Side-chain substitutions in a minibinder against a DUF3630 domain

The surface that the binder covers on the DUF3630 domain-containing protein of Pseudoalteromonas phenolica is a helical stretch flanked by loops. One loop and the start of the helix are rich in aromatic and acidic residues, the middle is largely hydrophobic, and the far loop is polar. The binder, 82 residues long, meets it with strands and their connecting loops.

Target sequence: MTQITFNTEFKFLQIAPDFFPEADEFSFWGQIFLNHNTISILETSEGADRHQIRFCWQGQNFNLNFEHYSDSLWISSEGIEAELLLEPLQLFLLSTFS

Starting binder sequence: LPNSKYVATVIVPGTQESFDATAEEVERDGDRSTFKITYTDDNGKTKTLYAKPKNPEGGRPRYAAAVDEDTGEIVLVRVQLA

The predicted pose of the binder on its target:
Amino acid sequence: MTQITFNTEFKFLQIAPDFFPEADEFSFWGQIFLNHNTISILETSEGADRHQIRFCWQGQNFNLNFEHYSDSLWISSEGIEAELLLEPLQLFLLSTFS
Amino acid sequence: LPNSKYVATVIVPGTQESFDATAEEVERDGDRSTFKITYTDDNGKTKTLYAKPKNPEGGRPRYAAAVDEDTGEIVLVRVQLA
């Protein structure tokens, strides 16, 4: 149901749920989306247009980002070591959807 | 379940616990509704929560927080049409 695509050119995971959350739903949706044993949620931040959940997986840090005006959801990595884990992270998240 | 227009899932943040739940719309306030959410926890205890998401329509799930009145902790709720 949720599709995850690895953008090899710009090095991020594009997230496409069947229904994008509203701005006031993103925090709840994102915490549910990331609720796994191996993921630790580090912090959340909310701006007027952009929302983030910062999380840790396999010892590296990432951001789940949402821009409500464009219905854009993506995971970005913090640094090169995290960037190398994006494709493994994609496969992990997809494996939890069934 | 044949006796519910809605279904819900309760998710306990920071744990791997999630629970299938029933949801009953008990009050409507504009585009939001208060839902009575009922589920059975790992100890076999029936628990009741109240959440006020936007009303689910067209297969669209809705998300909100609720308070577990026994523990005071925040739980997450997904509500959708059955």

All structures and effects on binding described here come from computation, not experiment. Each variant is made from, and compared with, the working design, meaning the best so far. Substitutions are always in the binder.

The variant with I11→L, R32→H and A64→I shows much poorer predicted binding. It cannot be placed reliably on the target. In the starting design, I11 on strand 1 rests against target I32 and N35, R32 on strand 3 forms a salt bridge with target D24, and A64 on strand 5 grazes target F28. Histidine, shorter and mostly neutral, would replace that bridge poorly, but the three effects cannot be separated.

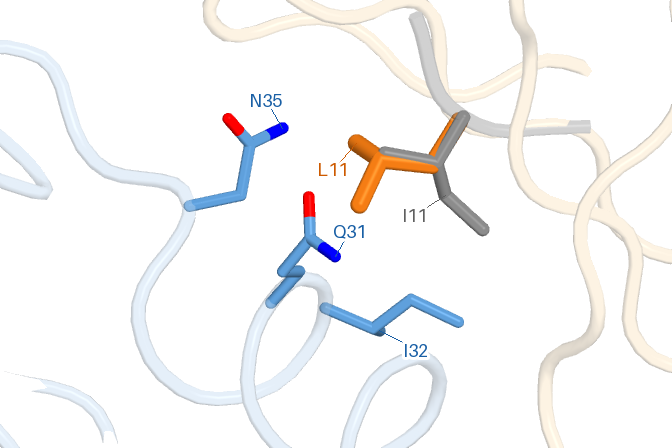
I11→L near target Q31, I32 and N35, overlaid on the earlier pose, with the old side chain gray, the new one orange and target residues blue. In every panel, a dashed line is a polar contact in that particular model; some don't hold up in repeat predictions, and the text doesn't count them.

The computed outcome of R60→E is a large loss of binding, with no dependable pose. Loop residue R60 lies against target F19 and hydrogen-bonds to the backbone of target F20. Glutamate cannot donate such a bond through its side chain, and it brings negative charge toward an already acidic region. Either could account for the loss.

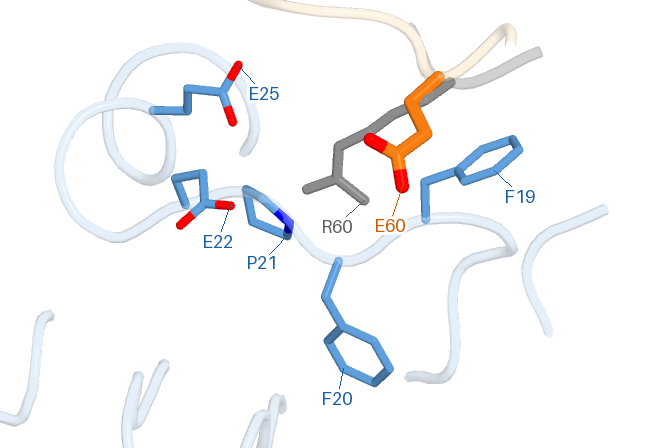
R60→E with target F19, F20, P21, E22 and E25.

The predicted affinity conferred by Q16→R trails that of the working design. Q16, on strand 2, nestles against target H36 and N37, hydrogen-bonding to both backbones and to the N37 side chain. Arginine merely touches N37, and binder Y63 also loses its side-chain contact with target E25. A compact amide, able both to donate and to accept hydrogen bonds, seems to suit this loop better than a long cation.

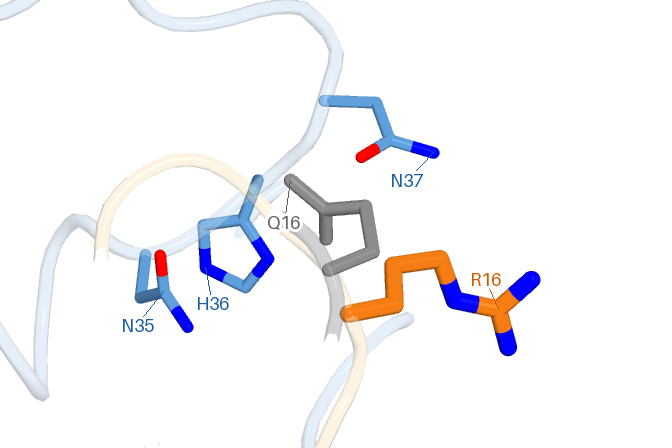
Q16→R with target N35, H36 and N37.

Carrying I11→V, the modelled complex appears more stable than that of the working design. Valine touches target I32 and N35 just as isoleucine does, so the contacts do not explain the gain. It may fit more easily by being a carbon smaller while retaining the β-branching that favors a strand. V11 is carried forward.

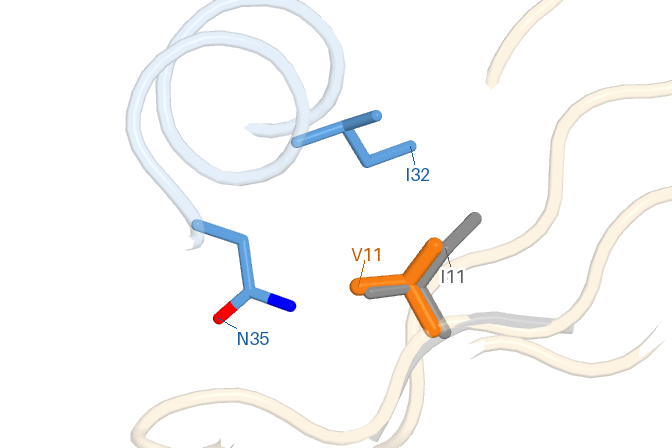
I11→V with target I32 and N35.

Given R62→F, the binder is expected to bind far worse. R62, on strand 5, forms salt bridges with target E22 and E25, whereas the phenylalanine variant finds no credible placement. An uncharged ring offers these carboxylates no comparable partner, which suggests that charge pairing here helps hold the complex together.

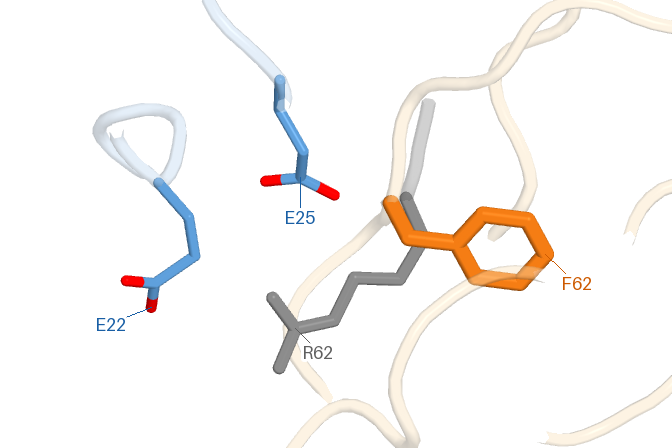
R62→F with target E22 and E25.

For Y50→R, G59→K and L76→P together, the predicted verdict is an improved binder. Position 50, on strand 4, stays clear of any lasting target contact. Loop residue G59 only brushes target F19, while lysine lies against it. On strand 6, proline keeps leucine's contacts with target F28, Q31 and I32, although it is usually awkward in a strand. The fuller contact with F19 is a plausible contributor, but no substitution is isolated. All three enter the working design.

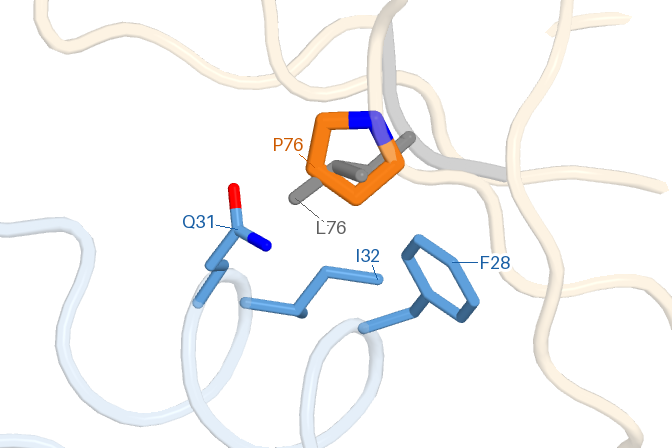
L76→P with target F28, Q31 and I32.

The variant with V11→M, E17→Q and R78→Q shows poorer predicted binding. Methionine keeps valine's contacts and extends to target Q31, while binder Q16 loses touch with target N37. Positions 17 and 78 remain marginal, skimming target N35 and I32 respectively. The longer side chain at 11 may displace the neighbouring strand, though the two lost charges could also matter. V11 stays.

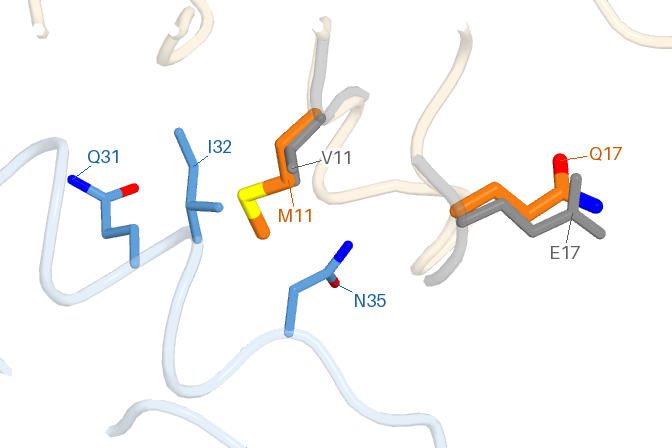
V11→M and E17→Q with target Q31, I32 and N35.

The computed outcome of Q16→Y, Y63→M and V77→Y is a severe loss of binding, leaving the pose uncertain. In the working design, Q16 now simply touches target N37, and V77 on strand 6 grazes target I32. Y63 is central: its backbone hydrogen-bonds to target E25, and it sits against E25, F28, W29 and I32. Flexible methionine may cover this patch less well than a flat ring, but either new tyrosine could also crowd the interface.

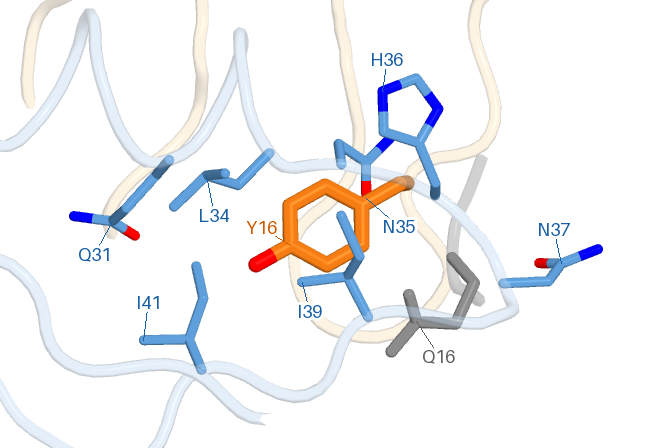
Q16→Y overlaid on the earlier pose, with target Q31, L34, N35, H36, N37, I39 and I41.

The predicted affinity conferred by R60→S falls far below that of the working design. Serine still touches target F19, but the hydrogen bond to the F20 backbone disappears. Since serine is neutral, repulsion alone is unlikely to explain the earlier glutamate result. Both variants point to a need for arginine's reach, hydrogen-bond donors or positive charge.

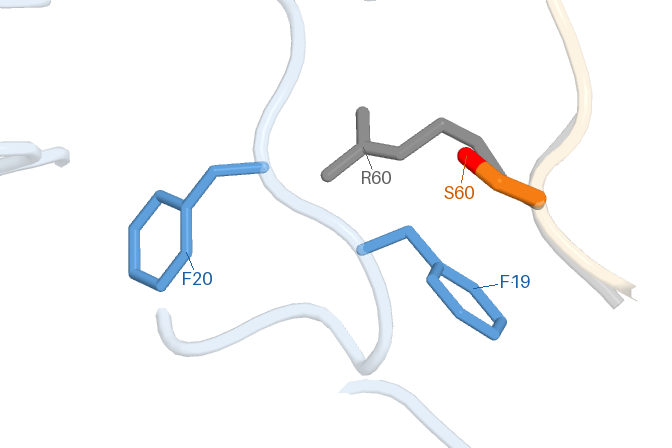
R60→S with target F19 and F20.

Carrying K47→R, A65→S and I74→E, the modelled complex appears more stable than that of the working design. On strand 5, serine lies against target F28 as alanine does, so a small polar group is tolerated beside the ring. Positions 47 and 74, on strands 4 and 6, have no persistent target contact before or after. The contacts leave this gain unexplained, and all three substitutions are retained.

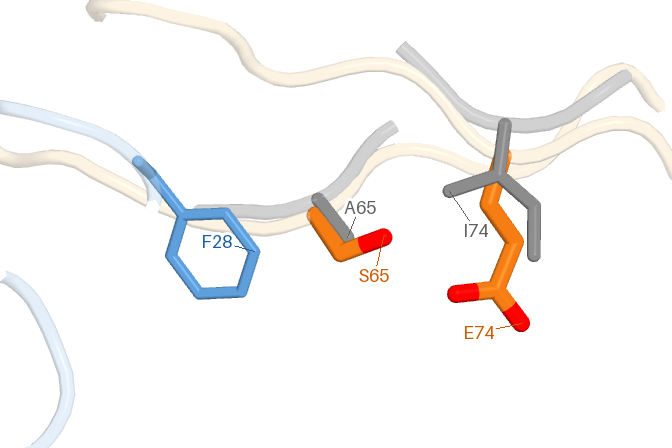
A65→S and I74→E with target F28.

Given K59→D, the binder is expected to bind about as well as before. Aspartate maintains the contact with target F19 despite being shorter and oppositely charged. Unlike its neighbour R60, this position apparently needs neither length nor positive charge. The working design keeps K59.

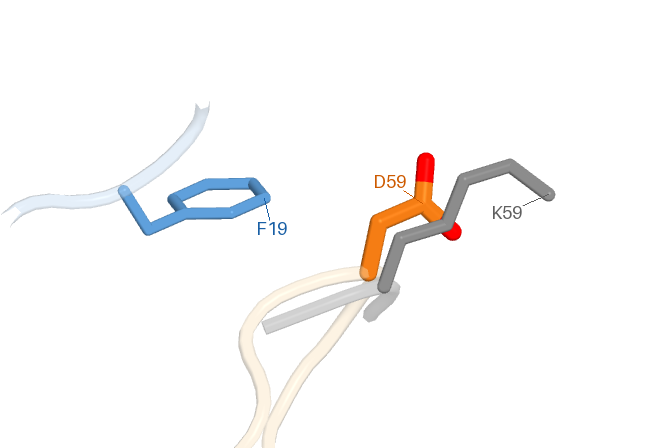
K59→D with target F19.

For P13→I, K59→E and A64→F together, the predicted verdict is a badly impaired binder. No trustworthy pose emerges. Beforehand, loop residue P13 only brushes target Q31, A64 grazes target F28, and K59 rests on target F19. Because aspartate is tolerated at 59, the likelier causes are loss of proline's constraint on the loop or the bulk added at 64.

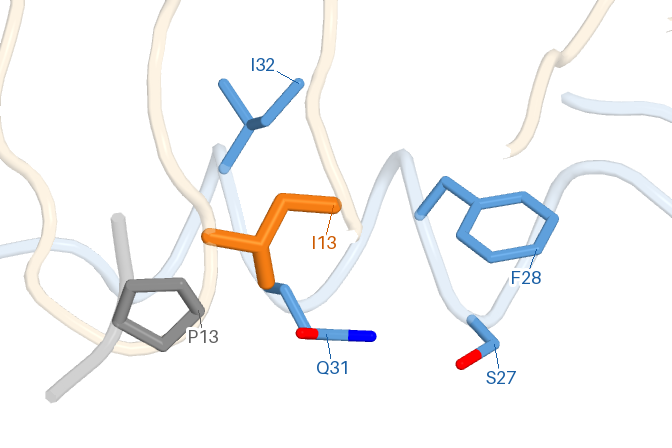
P13→I overlaid on the earlier pose, with target S27, F28, Q31 and I32.

The variant with K54→R, Y63→M and A64→E shows much poorer predicted binding. Its position on the target is unresolved. Loop residue K54 forms a salt bridge with target E22, which arginine could in principle preserve. The other substitutions remove the central ring and put a carboxylate beside target F28. Isoleucine, phenylalanine and glutamate at 64 each accompany a large loss, hinting at limited room, although none is tested alone.

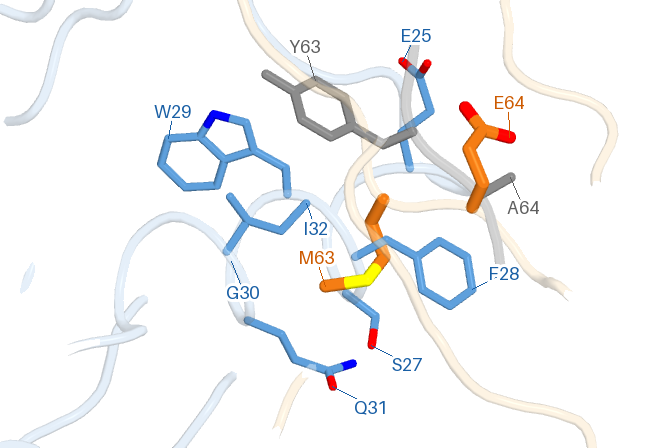
Y63→M and A64→E overlaid on the earlier pose, with target E25, S27, F28, W29, G30, Q31 and I32.

The computed outcome of R60→L, Y63→M and P76→N is a large loss of binding. The model offers no reliable complex. Leucine cannot reproduce the side-chain hydrogen bond from R60 to target F20, and asparagine puts a polar group where P76 meets target F28, Q31 and I32. Given the single substitutions at 60, losing arginine may suffice, so this variant says little about positions 63 and 76.

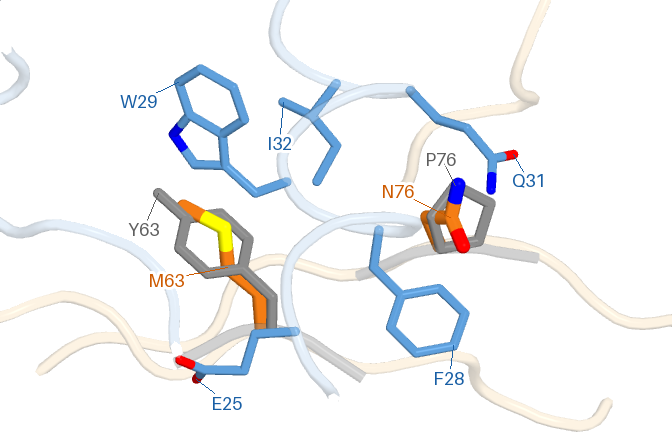
Y63→M and P76→N overlaid on the earlier pose, with target E25, F28, W29, Q31 and I32.

The predicted affinity conferred by G14→S, E17→A and V79→I exceeds that of the working design. Loop position 14 and strand 6 position 79 make no sustained target contact, and alanine at 17 skims target N35 as glutamate does. The gains lie elsewhere. Binder Q16 forms a main-chain hydrogen bond to target N35 and bonds again to the H36 backbone, while binder R78 settles against target I32. The substitutions may act by repositioning their neighbours, and all three are carried forward.

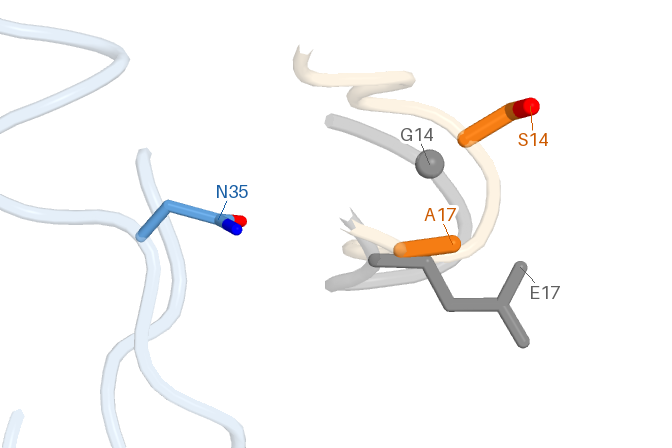
E17→A and G14→S with target N35.

Carrying Q16→I, K59→I and R60→D, the modelled complex appears far less stable than that of the working design. No convincing pose remains. Isoleucine cannot make the side-chain hydrogen bonds that Q16 now directs at the backbone of target H36 and I39. Aspartate removes the arginine that bonds to target F20, and K59, beside target F19, changes too. The result fits the earlier losses at 16 and 60 without apportioning the effect.

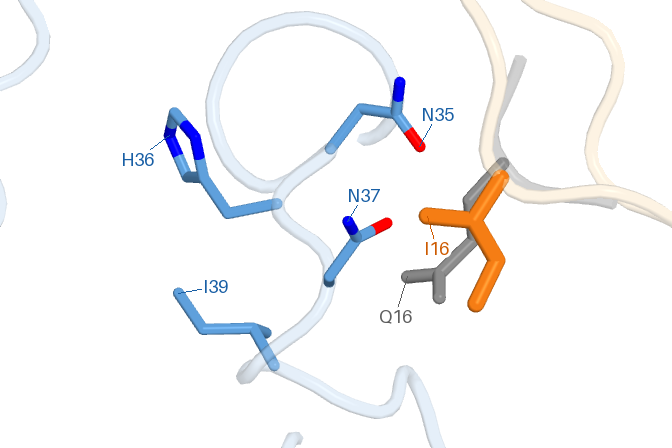
Q16→I overlaid on the earlier pose, with target N35, H36, N37 and I39.

The best design overall carries I11→V, G14→S, E17→A, K47→R, Y50→R, G59→K, A65→S, I74→E, L76→P and V79→I. It is predicted to bind far better than the starting design, and its interface is modelled with confidence.

Final binder sequence: LPNSKYVATVVVPSTQASFDATAEEVERDGDRSTFKITYTDDNGKTRTLRAKPKNPEGKRPRYASAVDEDTGEEVPVRIQLA

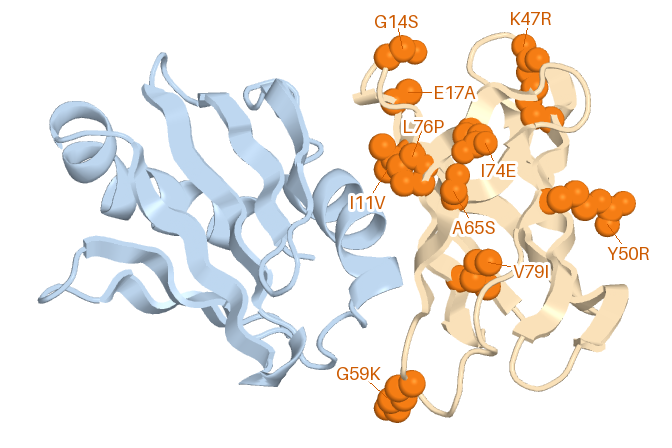
The whole final complex, with the target pale blue, the binder pale orange and side chains that differ from the start as orange spheres.

Against the target's aromatic and acidic end, the predictions favor positive side chains. Binder R60 reaches the F20 backbone while lying against F19, and binder R62 pairs with E22. Acidic or small replacements at 60, and phenylalanine at 62, are the clearest things to avoid. Binder K54 and R32 add salt bridges to target E22 and D24, though neither is tested alone. Binder P61 and K59 help cover target F19, and position 59 accepts either charge.

Over the hydrophobic middle, the predictions favor keeping binder Y63 against target F28, W29 and I32, with compact residues around it: valine at 11, alanine at 64, serine or alanine at 65 and proline at 76. Only the preference for valine over isoleucine rests on a single substitution, so the cautions against methionine at 63 and bulk at 64 are tentative. At the polar far loop, they favor glutamine at binder position 16, whose amide can hydrogen-bond to the target's backbone, over arginine and probably over aromatic or aliphatic side chains.